A phenylalanine lay exposed on a β-sheet of the target, a DUF2294 domain-containing protein from Actinomycetota, among leucines, valines and an isoleucine. A 64-residue minibinder was modelled against this surface and then mutated. Every structure and effect described here came from comparing computed predictions, and none was measured.

Target sequence: MAIADGPLDGEALLSAITDAMIGLHERYYHRPPVTAKCQLMGDDLLACVLGSVYTDVEKTLIEIERAPIVQDNRNAFQRAMEGRFISAVETLSGRAVVLFISSHNIGPDLEVELFFFADPP

Starting binder: SNPDALSVALWRAVFPGITERQLERILERLIEKVRAAENRSRDKSLAKFERRAAGALEEYRRLN

Computed backbone of the complex, before any changes:
């Protein structure tokens, strides 16, 4: 329990961030990813990988060879919503994010979110 | 076992059938995005991420 000492750390932090990523996807795309896992590397990089992220409509578009439309739409939504992703990570970790990188892939059906943290105080 | 590497377990937990070529393409795309970022810490982030990406591929090859 980390409520007395401020932001989360360790496995509790990774679990909370994973849940936040799933929840944001469910809220804005109305479909959570099927798989999700986060890894904190060193003291400066959080990587979140999400699998099977496309909605049924997006899958249909990919099947009829309209994948670039899906990628463009996902990139535009991610750019518009990046503040919400960053805010969730900053709130849960207590750390400032200095660079956020997001990438959506068709094959494999994967999304990668990279959060680079500022140097520790 | 490299603590600075993006773990193969991370990628396989999310997409069990991921191939080396798929992982390589994902990592190259991420490197391009970091390189293109307009941020004061970009060069440091890029160098560290490139090592982490190389570590991920090395681990994948060792485990296959």
């Amino acid at each position: 329990m980390a409520i007395a000492d401020g932001p989360l750390d360790g496995e509790a932090l990774l679990s909370a961030i994973t849940d936040a990523m799933i929840g944001l996807h469910e809220r804005y795309y109305h479909r959570p990813p099927v798989t999700a896992k986060c890894q904190l590397m060193g003291d400066d990089l959080l990587a979140c990988v999400l699998g099977s992220v496309y909605t049924d409509v997006e899958k249909t578009l990919i099947e009829i060879e309209r994948a670039p439309i899906v990628q463009d739409n996902r990139n535009a939504f991610q750019r518009a919503m990046e503040g919400r992703f960053i805010s969730a990570v900053e709130t849960l970790s207590g750390r400032a994010v200095v660079l956020f990188i997001s990438s959506h892939n068709i094959g494999p059906d994967l999304e990668v979110e990279l959060f680079f943290f500022a140097d520790p105080p | 076992s490299n603590p600075d590497a993006l773990s193969v377990a991370l990628w396989r937990a999310v997409f069990p059938g991921i191939t080396e070529r798929q992982l390589e393409r994902i990592l190259e795309r991420l490197i391009e995005k970091v390189r293109a970022a307009e941020n004061r810490s970009r060069d440091k982030s890029l160098a560290k991420f490139e090592r982490r990406a190389a570590g991920a591929l090395e681990e994948y090859r060792r485990l296959n």

That phenylalanine, target F116, met the binder's second and third helices. The first helix rested near target K37 and V49, and the loop before it ran alongside target Q39. Each mutant was made from, and compared with, the best design so far, called the working design.

K33D reversed a charge in the second helix, where the lysine lay against target I101, S102 and S103 and hydrogen-bonded to the S102 backbone. The mutation was predicted to weaken binding and was dropped. Aspartate kept the I101 contact and bonded to S103, but was probably too short to reproduce the lysine's reach along the strand.

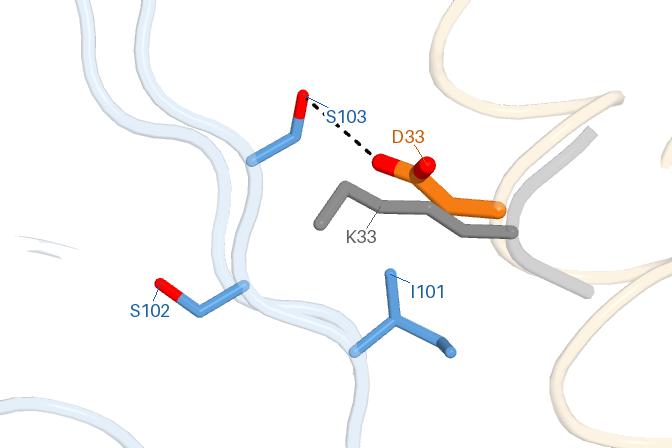
K33D beside target I101, S102 and S103, with the old side chain gray, the new one orange and target residues blue. Here and below, any dashes link polar atoms that lie close in one sampled model; the discussion ignores those that don't recur across predictions.

N39Q lengthened a binder loop residue that grazed target V98. The predicted effect was negative, so asparagine stayed. Glutamine found no steady partner, and binder F49 lost contact with target F116, which suggested a shift in how the third helix sat.

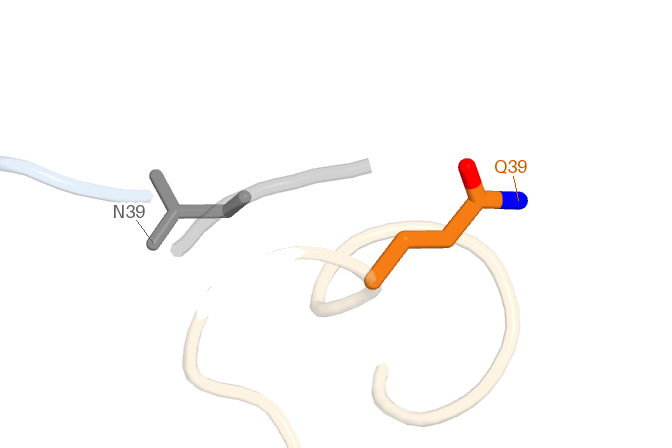
N39Q, with the old binder laid onto the new pose and no target residue close enough to draw.

A5S added a hydroxyl to the binder's opening loop, at a residue whose backbone hydrogen-bonded to target Q39. This mutant was predicted to bind better and became the working design. Serine kept that bond, while distant binder residues N39 and S41 gained contacts with target L99 and V98, respectively. Nothing at the serine itself explained the gain.

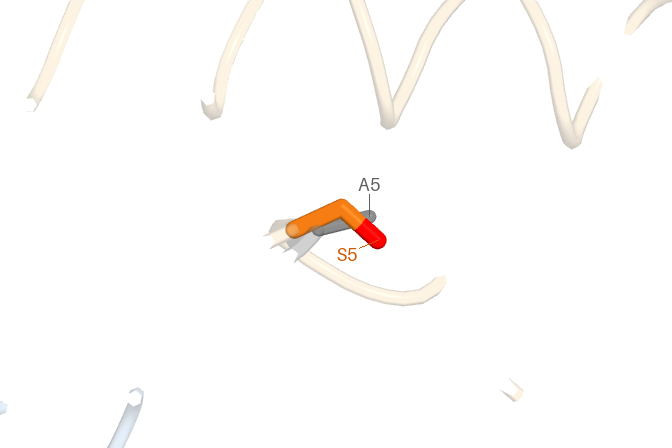
A5S, with no target residue close enough to draw.

I18K placed a charge in the loop after the first helix, where isoleucine lightly touched target P108 and L110. Binding was predicted to weaken greatly, and the mutant was discarded. It could not be placed reliably on the target, so its contacts were unknown. The isoleucine may have helped hold the binder's own fold together.

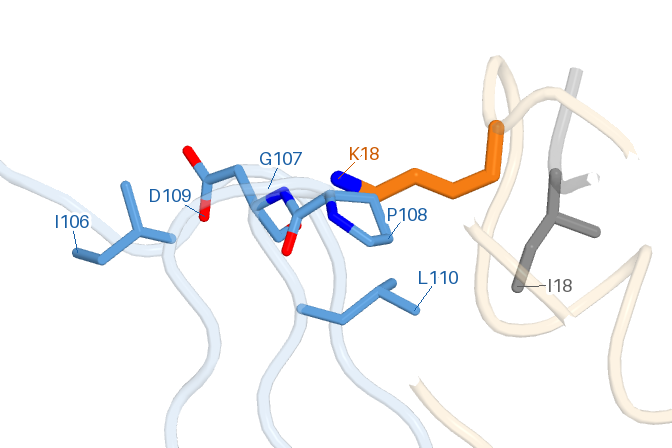
I18K laid onto the earlier design's pose, near target I106, G107, P108, D109 and L110.

L6V shortened an opening-loop side chain that rested on target M41. Predicted binding was essentially unchanged, and leucine was retained. Valine only brushed M41, and hydrogen bonds were lost from binder S5 and S7 to target Q39 and from binder R29 to target N105. Those bonds apparently mattered little here.

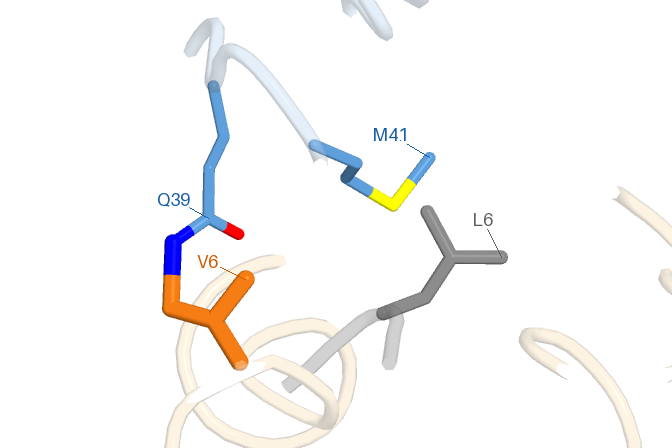
L6V near target Q39 and M41, with the old binder laid onto the new pose.

L6H, S7A and S41R came together, replacing residues that had touched target M41, hydrogen-bonded to target Q39 and leaned on target V98, respectively. The mutant was predicted to bind far worse and was set aside. Histidine lay against Q39, alanine made only glancing contacts, and arginine bonded to the V98 backbone, while binder S5 and N39 lost their holds on the target. Disturbance at either end of the interface could have been responsible.

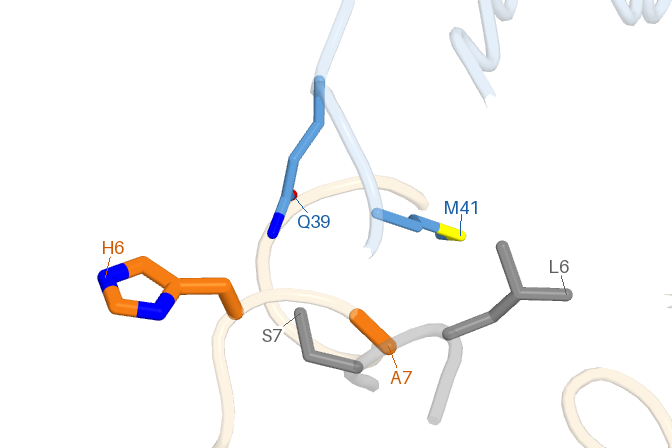
L6H and S7A near target Q39 and M41, with the old binder laid onto the new pose.

A9Y put a large ring on the first helix, where alanine just reached target K37. The predicted effect was neutral, leaving the working design as it was. Tyrosine made no lasting contact and probably faced solvent. Elsewhere, binder V14 gained a contact with target K37 and binder S41 lost one with target V98.

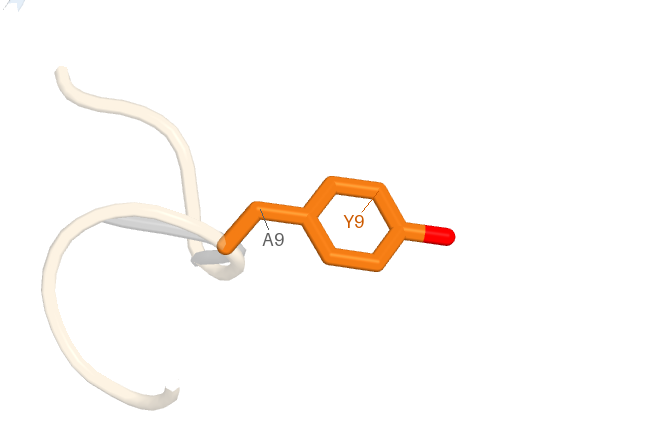
A9Y, with no target residue near enough to be shown.

K33I substituted a branched hydrocarbon for the lysine that spanned target I101 to S103. It was predicted to weaken binding sharply and was rejected. Isoleucine touched only I101, and neighbouring binder residues R29, L30 and V34 each lost an interaction, although A37 gained one. As with aspartate, the likely deficit was a long, flexible chain able to donate a hydrogen bond to the target backbone.

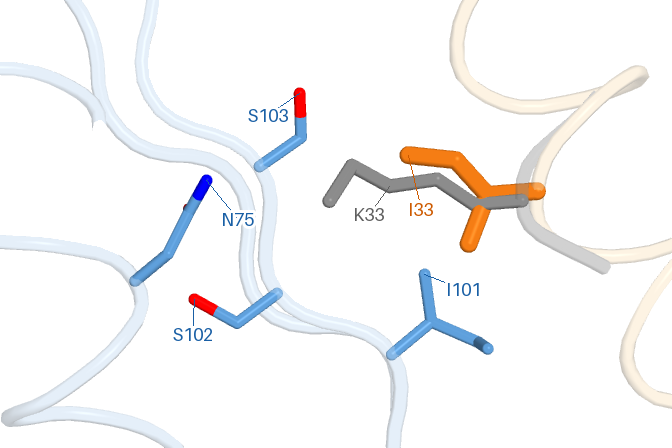
K33I among target N75, I101, S102 and S103.

L30S made a second-helix residue small and polar where leucine had nestled against target S103, V112 and L114. The predicted effect was strongly negative, and leucine stayed. Serine hydrogen-bonded to S103 but gave up V112 and L114, and binder R29, K33 and N39 also lost interactions. A polar bond seemed poor compensation for uncovering this nonpolar patch.

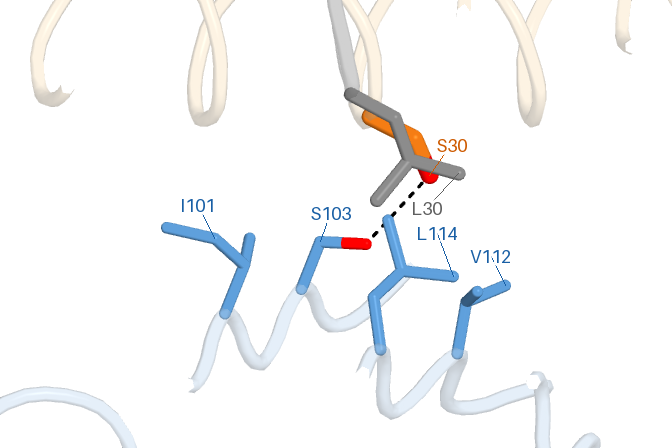
L30S facing target I101, S103, V112 and L114.

S45A removed a hydroxyl from a third-helix residue lying against target F116. The mutation was predicted to strengthen binding and joined A5S in the working design. The contacts did not change. Alanine plausibly suited the aromatic surface better, and its greater preference for helices may also have helped.

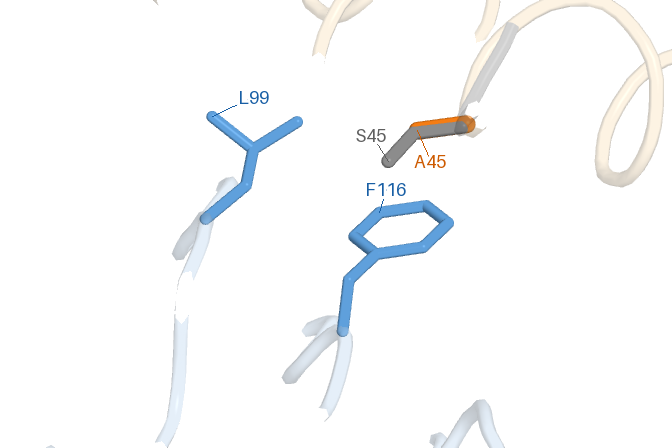
S45A beside target L99 and F116.

L10Y enlarged a first-helix residue seated among target K37, C38, Q39 and V49. This mutant was predicted to bind much worse and was not kept. Tyrosine hydrogen-bonded to the backbone of target K37, A47 and V49, but binder S7 lost its backbone bond to target Q39 and binder V14 left target A36. The ring probably displaced its neighbours at a cost the new bonds could not repay.

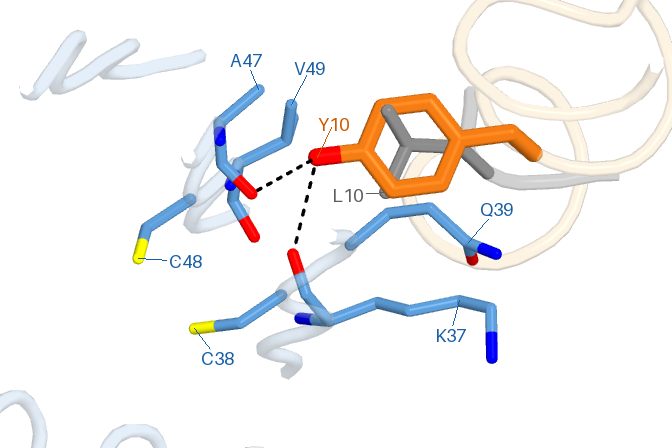
L10Y among target K37, C38, Q39, A47, C48 and V49.

F15M exchanged a ring for a flexible chain at a binder loop position covering target P108 and L110. Predicted binding stayed about level, and the working design kept phenylalanine. Methionine covered the same residues, suggesting that nonpolar bulk sufficed without aromaticity.

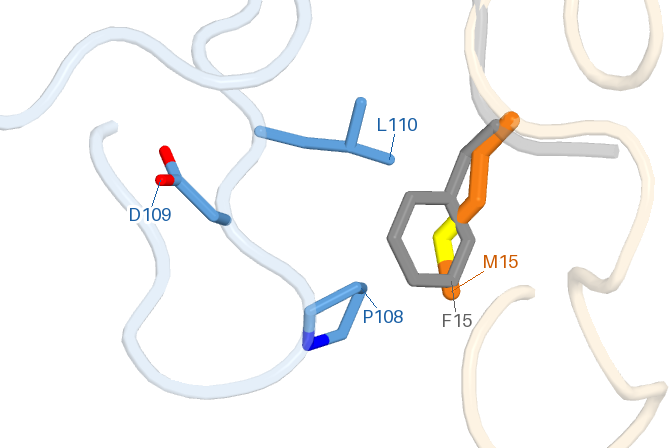
F15M beside target P108, D109 and L110.

I18L, V34T and A45K were combined in one mutant. The isoleucine had skimmed target L110, the valine had touched target I101 and F116, and the alanine had also met F116. The predicted effect was severely negative, and none was carried forward. No dependable bound arrangement emerged. Polar and charged groups beside F116 were a plausible cause, although the mutations could not be judged separately.

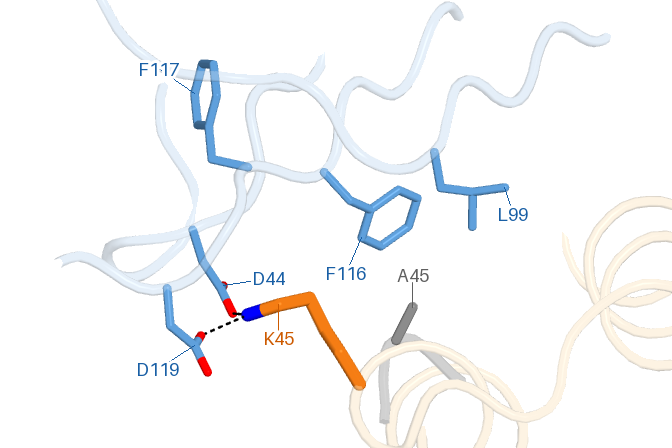
A45K with target D44, L99, F116, F117 and D119.

N39G, R52A and A53S altered a loop and the third helix. The asparagine had bonded to the backbone of target V98 and touched L99. The arginine had engaged target M41 and L45 and formed a salt bridge with D44, while the alanine had no regular partner. The mutant was predicted to bind about equally well and was not adopted. Binder G39 and S53 made no steady contact, and A52 kept only a contact with target M41. New interactions, including a backbone bond between binder P3 and target G42, may have offset the losses.

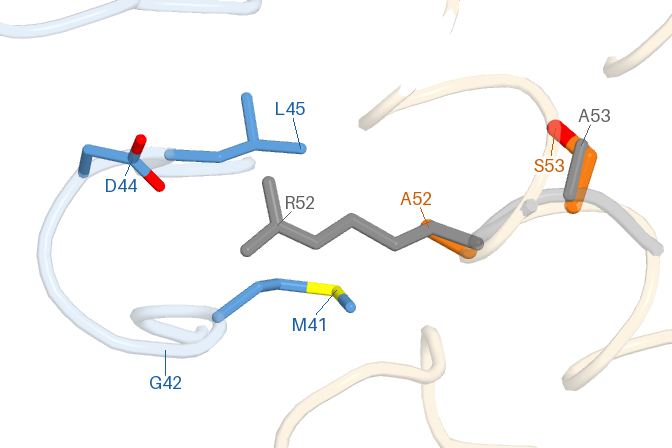
R52A and A53S near target M41, G42, D44 and L45.

L30M, N39V and K44H replaced the leucine over target S103, V112 and L114, the asparagine at target V98 and L99, and a lysine paired with target D119. Together they were predicted to weaken binding greatly, so the working design stood. Methionine kept the leucine's partners and added target I101, but valine and histidine lost their footing, and binder A13, V34 and S41 shed contacts. The bond from binder P3 to target G42 appeared again. Lost polar interactions or crowding by methionine might have contributed, but neither was tested alone.

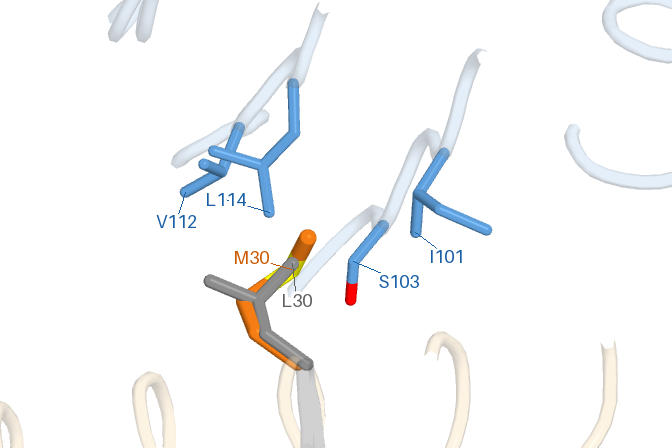
L30M facing target I101, S103, V112 and L114.

I26T introduced a hydroxyl where the second helix touched target P108. There was no appreciable change in predicted binding, and isoleucine remained. Threonine instead met and hydrogen-bonded to target N105, while binder K33 gained a bond to target N75. This partly polar edge appeared to accept either chemistry.

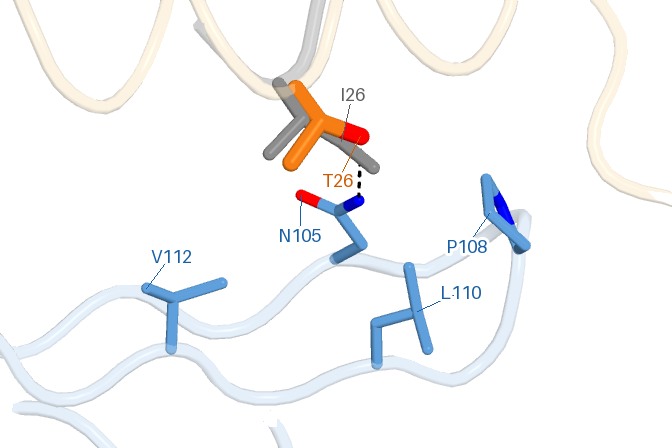
I26T near target N105, P108, L110 and V112.

S5H, F15M and F49L changed widely separated positions. The serine's backbone had bonded to target Q39, binder F15 had covered target P108 and L110, and binder F49 had lain against target L45, L114 and F116. The mutant was predicted to bind better and became the working design. Histidine only brushed target Q39 and M41, methionine kept the old partners, and leucine retained L114 and F116. Binder R52 left target L45, while binder N2 settled against target L40 and G42 and bonded to the G42 backbone. Since F15M alone had been neutral, a repositioned opening loop or an easier fit for leucine was a likelier explanation, though neither was isolated.

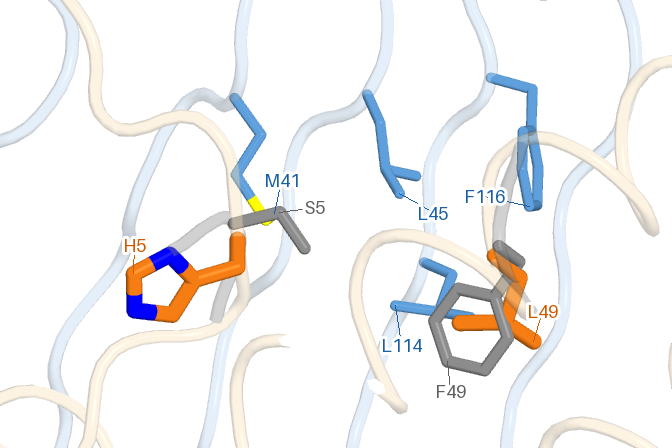
F49L and S5H with target M41, L45, L114 and F116.

That mutant was the best design overall. It differed from the start by A5H, F15M, S45A and F49L, and it was predicted to bind far better than the starting binder, with a confidently modelled interface.

Final binder: SNPDHLSVALWRAVMPGITERQLERILERLIEKVRAAENRSRDKALAKLERRAAGALEEYRRLN

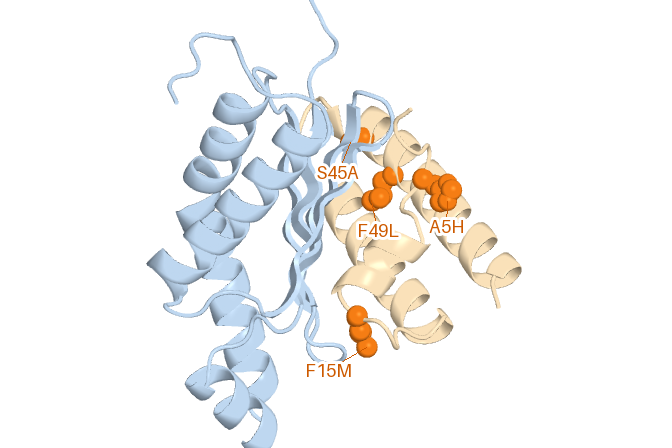
The whole final complex, with the target pale blue, the binder pale orange and side chains that differ from the start as orange spheres.

Against this target, the predictions favored well-fitted nonpolar side chains across the sheet: binder L10 by target V49, binder L30 over target V112 and L114, and binder V34, A45 and L49 around target F116. Either phenylalanine or methionine served at binder position 15, over target P108 and L110. Among polar residues, the clearest preference was for binder K33, long enough to lie along the strand and bond to the backbone of target S102. Asparagine was preferred to glutamine at binder position 39, although glycine was tolerated alongside other mutations. Binder positions 6, 9 and 26 allowed some latitude.

The predictions disfavored tyrosine at binder position 10, lysine at 18, a small polar residue at 30 and shorter side chains at 33, and less certainly polar groups beside target F116. They favored preserving close nonpolar packing and the lysine's reach over gaining hydrogen bonds at their expense.